Researcher: One glutamate on a helix of our target, a Knr4/Smi1-like domain-containing protein, sits ringed by the starting nanobody's arginines.

The target sequence is: MTDMFLEKFRALVPKYLEDEWQEEDGLPADELDAALAEHQFQVPPVLREFYLAVGGCEDIMEAYHYFWDPEELEVDDEGFLMFLEDEEEQFTWGFRVGDLSVPDPIVYRRNNARGQWKSEEGTFSEFVFDMFEWAFNDEDED

The starting nanobody is: DVQLQESGGGLVQAGGSLRLSCAASGSISSFRASGWWRQAPGKEREFVARITRRGLTLLADSVKGRFTISIDSAENTLALQMNRLKPEDTAVYYCFARNGEKYWGQGTQVTVSS

Folding the sequences together gives this model.
């Protein structure tokens, strides 16, 4: 069950950045687990694997929207663990806390002005791969 | 203890150009991302542009093709080249730098006359 997504997330680097994956592109497991242990919640395995794979790679973490660092993870007043925000601060993405034990949970998006969470209708892994495919296939940004 | 200071604002005629600079007290390349926001009178602040430490850029749709963002690591400055300026670009421009926490400059006024 561990490493289910790790290799796929590492592959984001050569696929989109034209660079080989390097060890410093990921977060060291000891440092990551220490940061995560400070929270009152556990993160889903897929998010931990994402940080292990590319959490040190700013060009992935900041490619289109920006992922929060492990120590910045937080649950909002409506019970969503927030992990991603757009540069215009109009939307936030998160997991429902009731789903945190699922290995690869459904992603939700909050419209920050309205405070309403809606499903992205995909798991974290599906959402991430779709988002990067869309972001890096935008010909204006190539 | 990060300090950011903008410069290069001013008055310019529509169609003209300005180059904004942002100097950092620490190394600008130590931040995951840095960039610019702006706020026009009576409007919400809005994102303008951001560049990552490795040079990946993102610009707001309203400025694409007119504005260019860059980092000069040797001068330790963040720059925003603004071309074909329009009256709608009139605003206070703030630089920011981010490693999780965001740090903001004091702002520089850009006024585009018609």
């Amino acid at each position: 069950m561990t490493d289910m997504f790790l290799e796929k997330f590492r592959a984001l680097v050569p696929k989109y950045l034209e660079d080989e994956w390097q060890e410093e592109d990921g977060l060291p497991a000891d440092e990551l687990d220490a940061a995560l242990a400070e929270h009152q919640f556990q993160v889903p395995p897929v998010l931990r694997e994402f940080y292990l794979a590319v959490g040190g790679c700013e060009d992935i973490m900041e490619a289109y929207h920006y992922f929060w660092d492990p120590e910045e993870l937080e649950v909002d007043d409506e019970g969503f663990l927030m992990f991603l925000e757009d540069e215009e601060e109009q939307f936030t993405w998160g997991f429902r806390v009731g789903d945190l034990s699922v290995p690869d949970p459904i992603v939700y998006r909050r419209n920050n002005a309205r405070g309403q969470w809606k499903s992205e209708e995909g798991t974290f892994s599906e959402f991430v791969f779709d988002m990067f495919e869309w972001a890096f296939n935008d010909e204006d940004e190539d | 203890d990060v300090q950011l200071q903008e410069s290069g604002g001013g008055l310019v005629q529509a169609g003209g150009s300005l180059r904004l600079s942002c100097a950092a007290s620490g190394s600008i390349s130590s931040f995951r991302a840095s960039g610019w926001w702006r706020q026009a009178p009576g409007k919400e602040r809005e994102f303008v542009a951001r560049i990552t430490r490795r040079g990946l850029t993102l610009l707001a749709d309203s400025v694409k093709g007119r504005f260019t963002i860059s980092i000069d690591s040797a001068e330790n400055t963040l720059a925003l080249q603004m071309n074909r300026l329009k009256p709608e670009d009139t605003a206070v421009y703030y630089c920011f730098a981010r490693n999780g926490e965001k740090y903001w400059g004091q702002g520089t006024q850009v006024t585009v006359s018609s």

Modeller: That is Glu62, part of an acidic surface that includes Glu58, Asp59, Asp69 and a loop carrying Glu87, Glu88 and Glu89. Every structure and binding effect here is computed rather than measured. Numbering runs sequentially along each chain, without an antibody scheme.

Researcher: What does R32K/L58M do to the nanobody?

Modeller: Arg32, in CDR1, lies against target Glu58, forms salt bridges with Glu62 and Asp69, and hydrogen-bonds to the Phe67 backbone. Leu58, in CDR2, rests on target Tyr64 and Glu87. The variant is predicted to bind more tightly and becomes the current lead. Met58 keeps leucine's partners, while Lys32 retains only Glu58 and Asp69, and binder Thr52 loses its contact with Glu62. These contacts don't explain the gain.

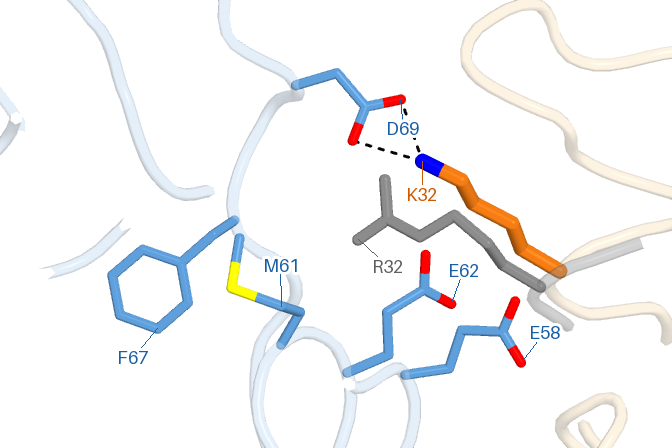
R32K is shown near target Glu58, Glu62 and Asp69, with the old side chain gray, the new one orange and target residues blue. Dashes in these pictures mark polar contacts in a single prediction; only those that persist from model to model count as bonds in the text.

Researcher: From there, what about K32R/R54N/L56F?

Modeller: Lys32 pairs with target Asp69. In CDR2, Arg54 pairs with target Asp59, and Leu56 lies against Asp59 and Ala63. This combination is predicted to bind far more weakly, with no reliable bound arrangement. Arginine at 32 is tolerated in the starting design, so suspicion falls on the CDR2 mutations, perhaps the bulkier phenylalanine.

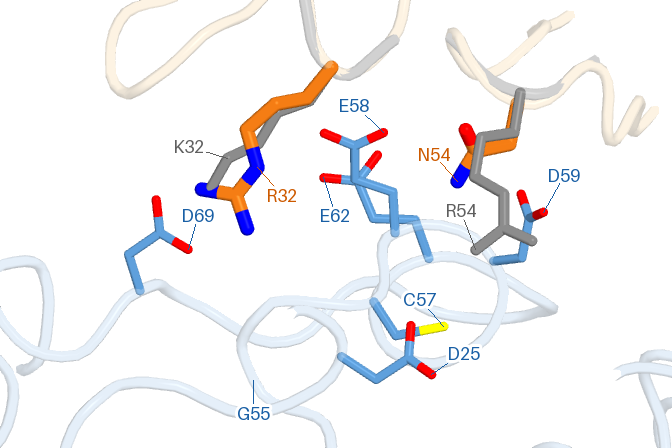
K32R and R54N are overlaid on the earlier pose near target Glu58, Asp59, Glu62 and Asp69.

Researcher: And K32N/E101H?

Modeller: Lys32 contacts target Glu58 and Asp69, while Glu101, in CDR3, only grazes target Glu72. The pair is predicted to impair binding severely, leaving the nanobody's placement uncertain. Neutral asparagine cannot keep the Asp69 salt bridge, a plausible cause, although His101 could also contribute.

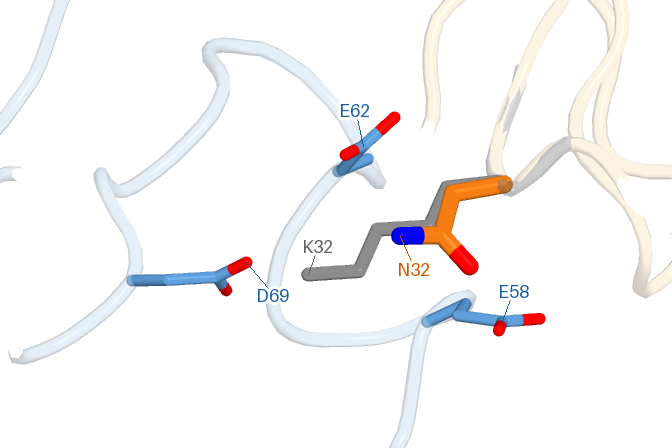
K32N is overlaid on the earlier pose beside target Glu58, Glu62 and Asp69.

Researcher: What happens with G100K?

Modeller: Gly100, in CDR3, has no side chain and hardly reaches target Glu72. The mutation is predicted to boost binding greatly and joins the current lead. Lys100 lies against target Trp68 and Glu72, makes backbone hydrogen bonds with Glu72, and forms a salt bridge with Glu74 on a strand. Lysine probably fits because its hydrocarbon stem can cover the aromatic ring while its charged tip reaches a carboxylate. Elsewhere, binder Lys32 gains contact with Glu62, Leu56 loses contact with Asp59, and Lys102 loses a hydrogen bond to target Tyr66.

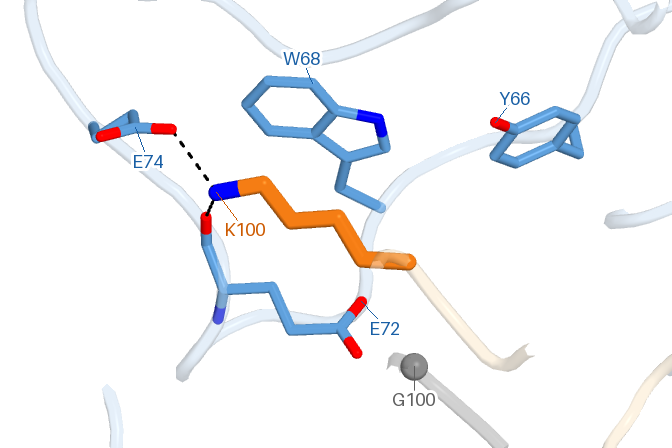
G100K is shown with target Tyr66, Trp68, Glu72 and Glu74.

Researcher: How does L56H/N99S compare with that lead?

Modeller: Leu56 now rests on target Ala63, and Asn99, in CDR3, brushes target Tyr66 and Glu72. The variant is predicted to bind much more weakly, and its contacts cannot be assigned reliably. A polar ring may suit alanine's methyl group less well than leucine does, or Asn99 may help shape CDR3.

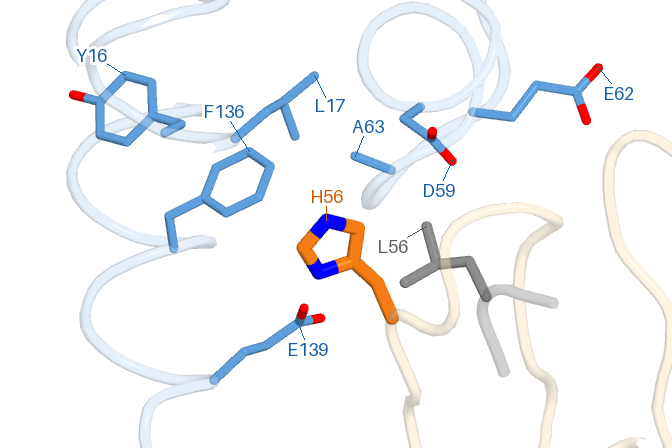
L56H is shown with target Asp59, Glu62 and Ala63.

Researcher: What about K32R/R54S/M58L?

Modeller: Lys32 contacts target Glu62 and Asp69, Arg54 pairs with Asp59, and Met58 lies against Tyr64 and Glu87. Together the mutations are predicted to improve binding, making this the current lead. Arg32 regains the Glu62 salt bridge and the Phe67 backbone hydrogen bond while keeping Asp69. Ser54 hydrogen-bonds to Asp59, and Leu58 rests on Glu87.

Arginine's broad guanidinium group can serve several partners at once, which may help. But positions 32 and 58 are reverting a pair of mutations that the earlier comparison favors, so the gain could instead come from Ser54 or depend on Lys100 being present.

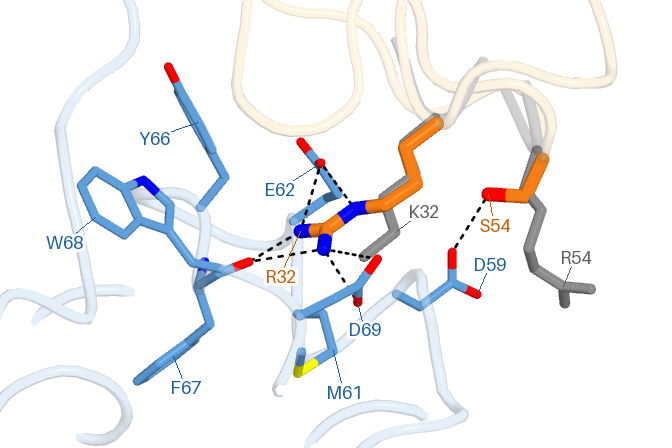
K32R and R54S are shown with target Asp59, Glu62, Phe67 and Asp69.

Researcher: How does K102H fare on that background?

Modeller: Lys102, in CDR3, forms a salt bridge with target Glu89. Replacing it is predicted to diminish binding sharply. His102 only skims Tyr66 and Glu89. Histidine is shorter and mostly neutral, so this single mutation suggests that the position needs reach and positive charge.

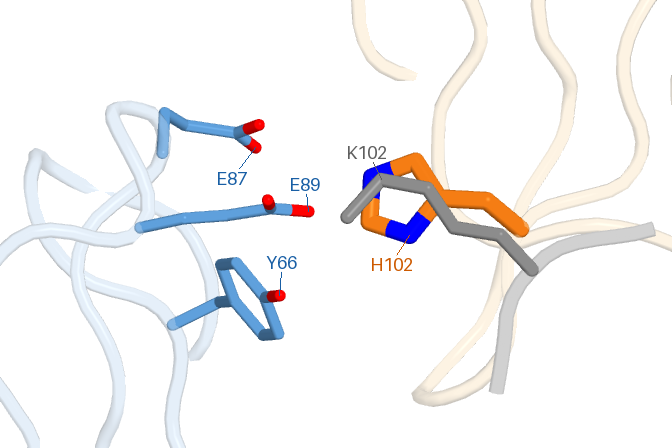
K102H is shown with target Tyr66, Glu87 and Glu89.

Researcher: And L56D?

Modeller: In the current lead, Leu56 makes only glancing contact with target Asp59, Glu62 and Ala63. With aspartate there, the nanobody is predicted to bind far more weakly, and no dependable complex emerges. The nearby carboxylates probably repel the new one. Even a lightly engaged position can be sensitive to charge.

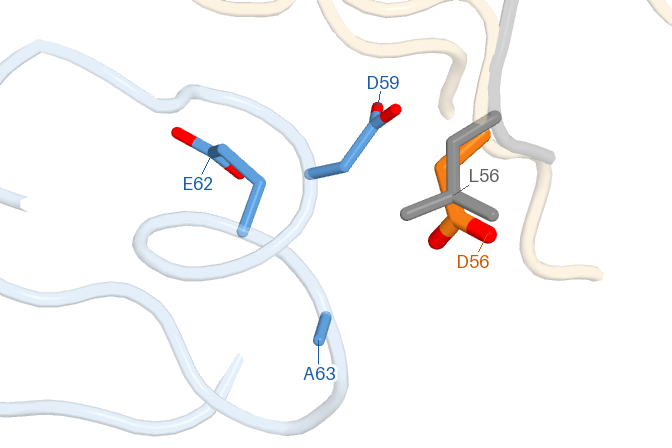
L56D is overlaid on the earlier pose near target Asp59, Glu62 and Ala63.

Researcher: What does R32K/R50N/T52Y do?

Modeller: Arg32 bridges target Glu62 and Asp69. In CDR2, Arg50 pairs with target Glu87 and hydrogen-bonds to the Glu62 backbone, while Thr52 sits against Glu62. These mutations are predicted to impair binding heavily, with no trustworthy placement. Lysine at 32 is tolerated in earlier leads, so losing Arg50's charge or crowding Glu62 with tyrosine seems the likelier cause.

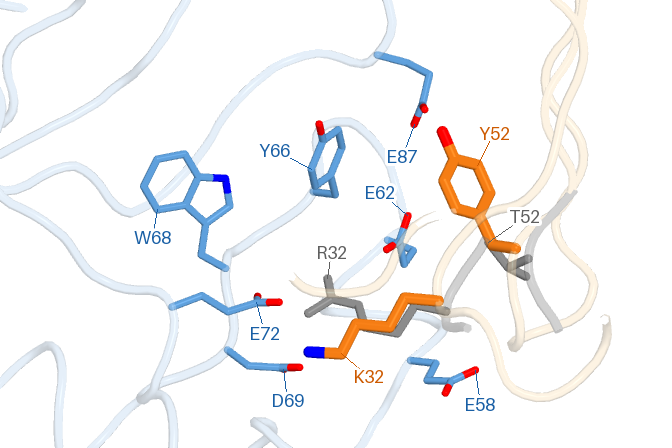
R32K and T52Y are overlaid on the earlier pose near target Glu58, Glu62 and Asp69.

Researcher: How about S54V/N99S/K100D?

Modeller: Ser54 hydrogen-bonds to target Asp59, Asn99 brushes Tyr66 and Glu72, and Lys100 engages Trp68, Glu72 and Glu74. The variant is predicted to bind much more weakly, and its geometry is unresolved. Aspartate at 100 would face two glutamates, and valine lacks serine's hydroxyl. Either could matter, as could Ser99.

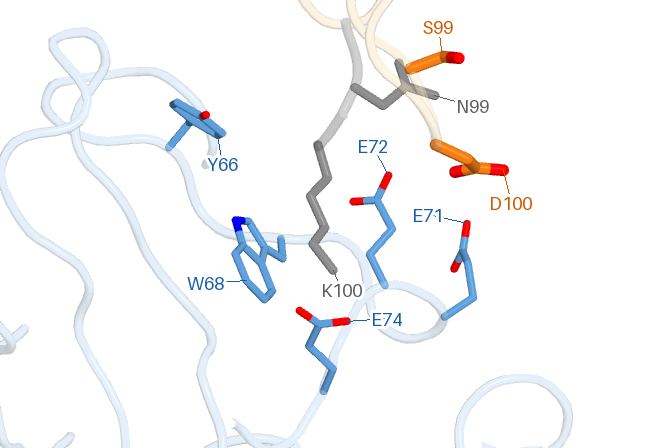
K100D and N99S are overlaid on the earlier pose near target Tyr66, Trp68, Glu72 and Glu74.

Researcher: What follows from R50I/T52S/K100Y?

Modeller: Arg50 links target Glu62 and Glu87, Thr52 touches Glu62, and Lys100 reaches across Trp68 to Glu74. The set is predicted to diminish binding greatly, without a credible bound structure. Tyrosine could in principle stack on tryptophan, but neither it nor isoleucine can replace a salt bridge, which may explain the loss.

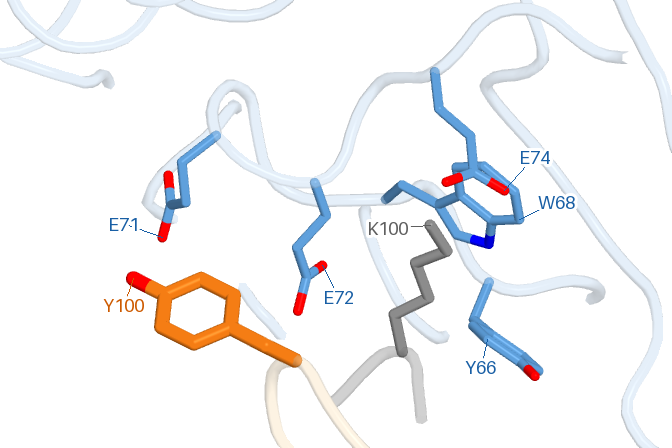
K100Y is overlaid on the earlier pose near target Trp68, Glu72 and Glu74.

Researcher: And R50P alone?

Modeller: Arg50 holds target Glu87 and the Glu62 backbone. Proline is predicted to impair binding severely, and the new contacts are uncertain. This isolates position 50, though not the mechanism: proline removes the charge and may also distort the nanobody's backbone.

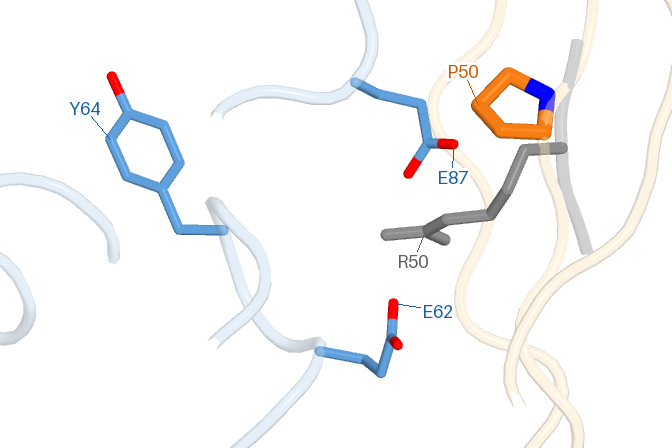
R50P is overlaid on the earlier pose near target Glu62, Tyr64 and Glu87.

Researcher: What about R32I/R53Y/R98L?

Modeller: Arg32 pairs with target Glu62 and Asp69, and Arg53, in CDR2, with Glu58. Arg98, in CDR3, bridges target Glu62 and Glu87 while lying against Tyr66. The resulting nanobody is predicted to bind far more weakly and cannot be placed reliably. Uncharged replacements probably leave those carboxylates without partners, although no single arginine can be held responsible.

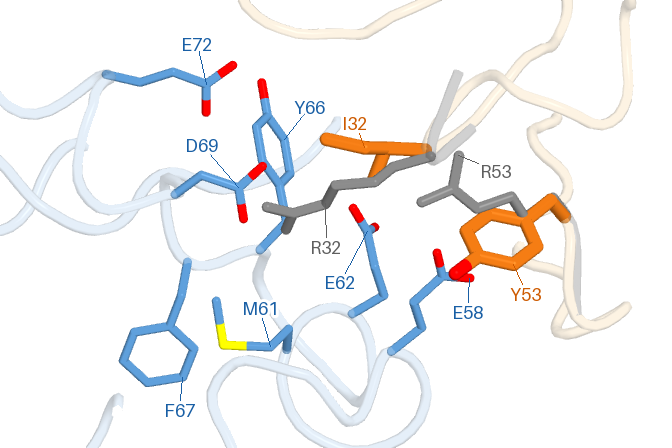
R32I and R53Y are overlaid on the earlier pose near target Glu58, Glu62 and Asp69.

Researcher: And R32N/R53D/R98T at the same positions?

Modeller: These replace the same links to target Glu58, Glu62, Asp69 and Glu87. They too are predicted to diminish binding sharply, with no settled arrangement. Polarity alone apparently cannot substitute for long, positive side chains, and Asp53 may also repel Glu58.

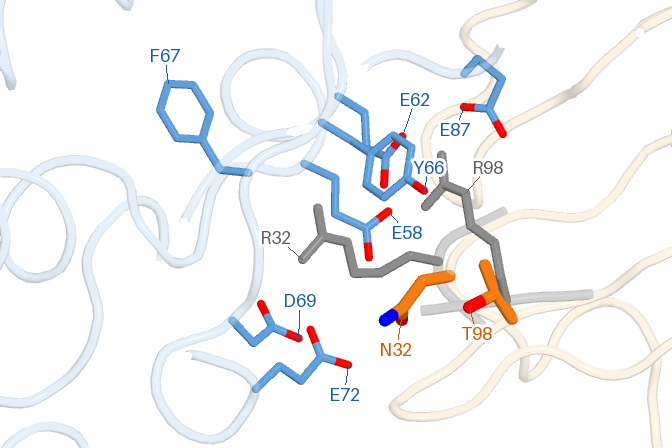
R32N and R98T are overlaid on the earlier pose near target Glu62, Tyr66, Asp69 and Glu87.

Researcher: How does R53W/S54H/K100D fare?

Modeller: Arg53 pairs with target Glu58, Ser54 hydrogen-bonds to Asp59, and Lys100 engages Trp68, Glu72 and Glu74. This variant is predicted to bind much more weakly, with its position on the target unclear. Lost salt bridges and charge reversal at 100 are plausible causes, but K100D never appears alone.

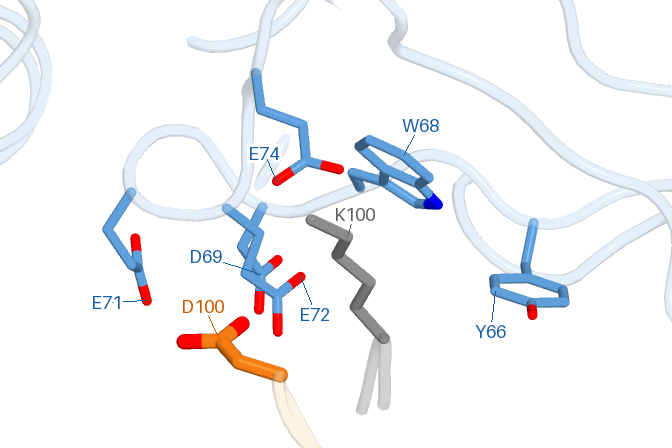
K100D is overlaid on the earlier pose near target Trp68, Glu72 and Glu74.

Researcher: Which design comes out best overall?

Modeller: The current lead, which differs from the start by R54S/G100K and is predicted to bind far more tightly, in a confidently modelled complex.

Its sequence is: DVQLQESGGGLVQAGGSLRLSCAASGSISSFRASGWWRQAPGKEREFVARITRSGLTLLADSVKGRFTISIDSAENTLALQMNRLKPEDTAVYYCFARNKEKYWGQGTQVTVSS

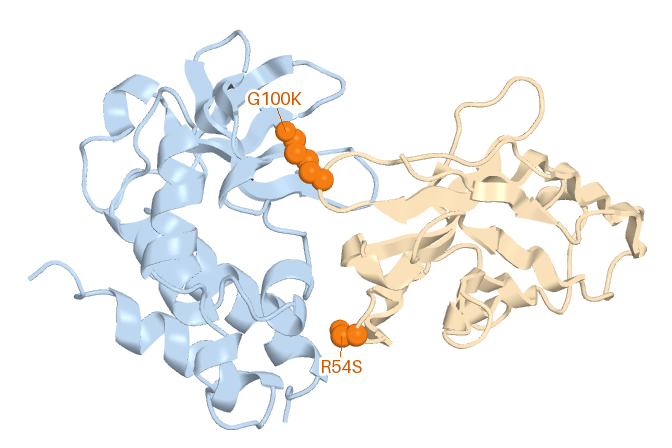
The whole complex shows the target in pale blue and the binder in pale orange, with the R54S/G100K side chains as orange spheres.

Researcher: So what does this target want from a binder?

Modeller: The predictions favor long, positive side chains spread across its acidic surface. Single mutations make the clearest case for binder Lys100 at target Trp68, Glu72 and Glu74, Lys102 at Glu89, and Arg50 between Glu62 and Glu87. Binder Arg32, Arg53 and Arg98 are supported as a group, with lysine also workable at 32. Not every carboxylate needs an opposite charge, since Ser54 serves target Asp59 with a hydrogen bond.

Binder position 58 accepts leucine or methionine. In the framework, Trp37, Arg45 and Phe47 cover the target's Glu87 to Glu89 loop, though no variant tests them. The predictions argue against aspartate at 56, proline at 50 and histidine at 102, and more tentatively against acidic residues at 53 or 100 and neutral replacements for the salt-bridging arginines that the lead retains.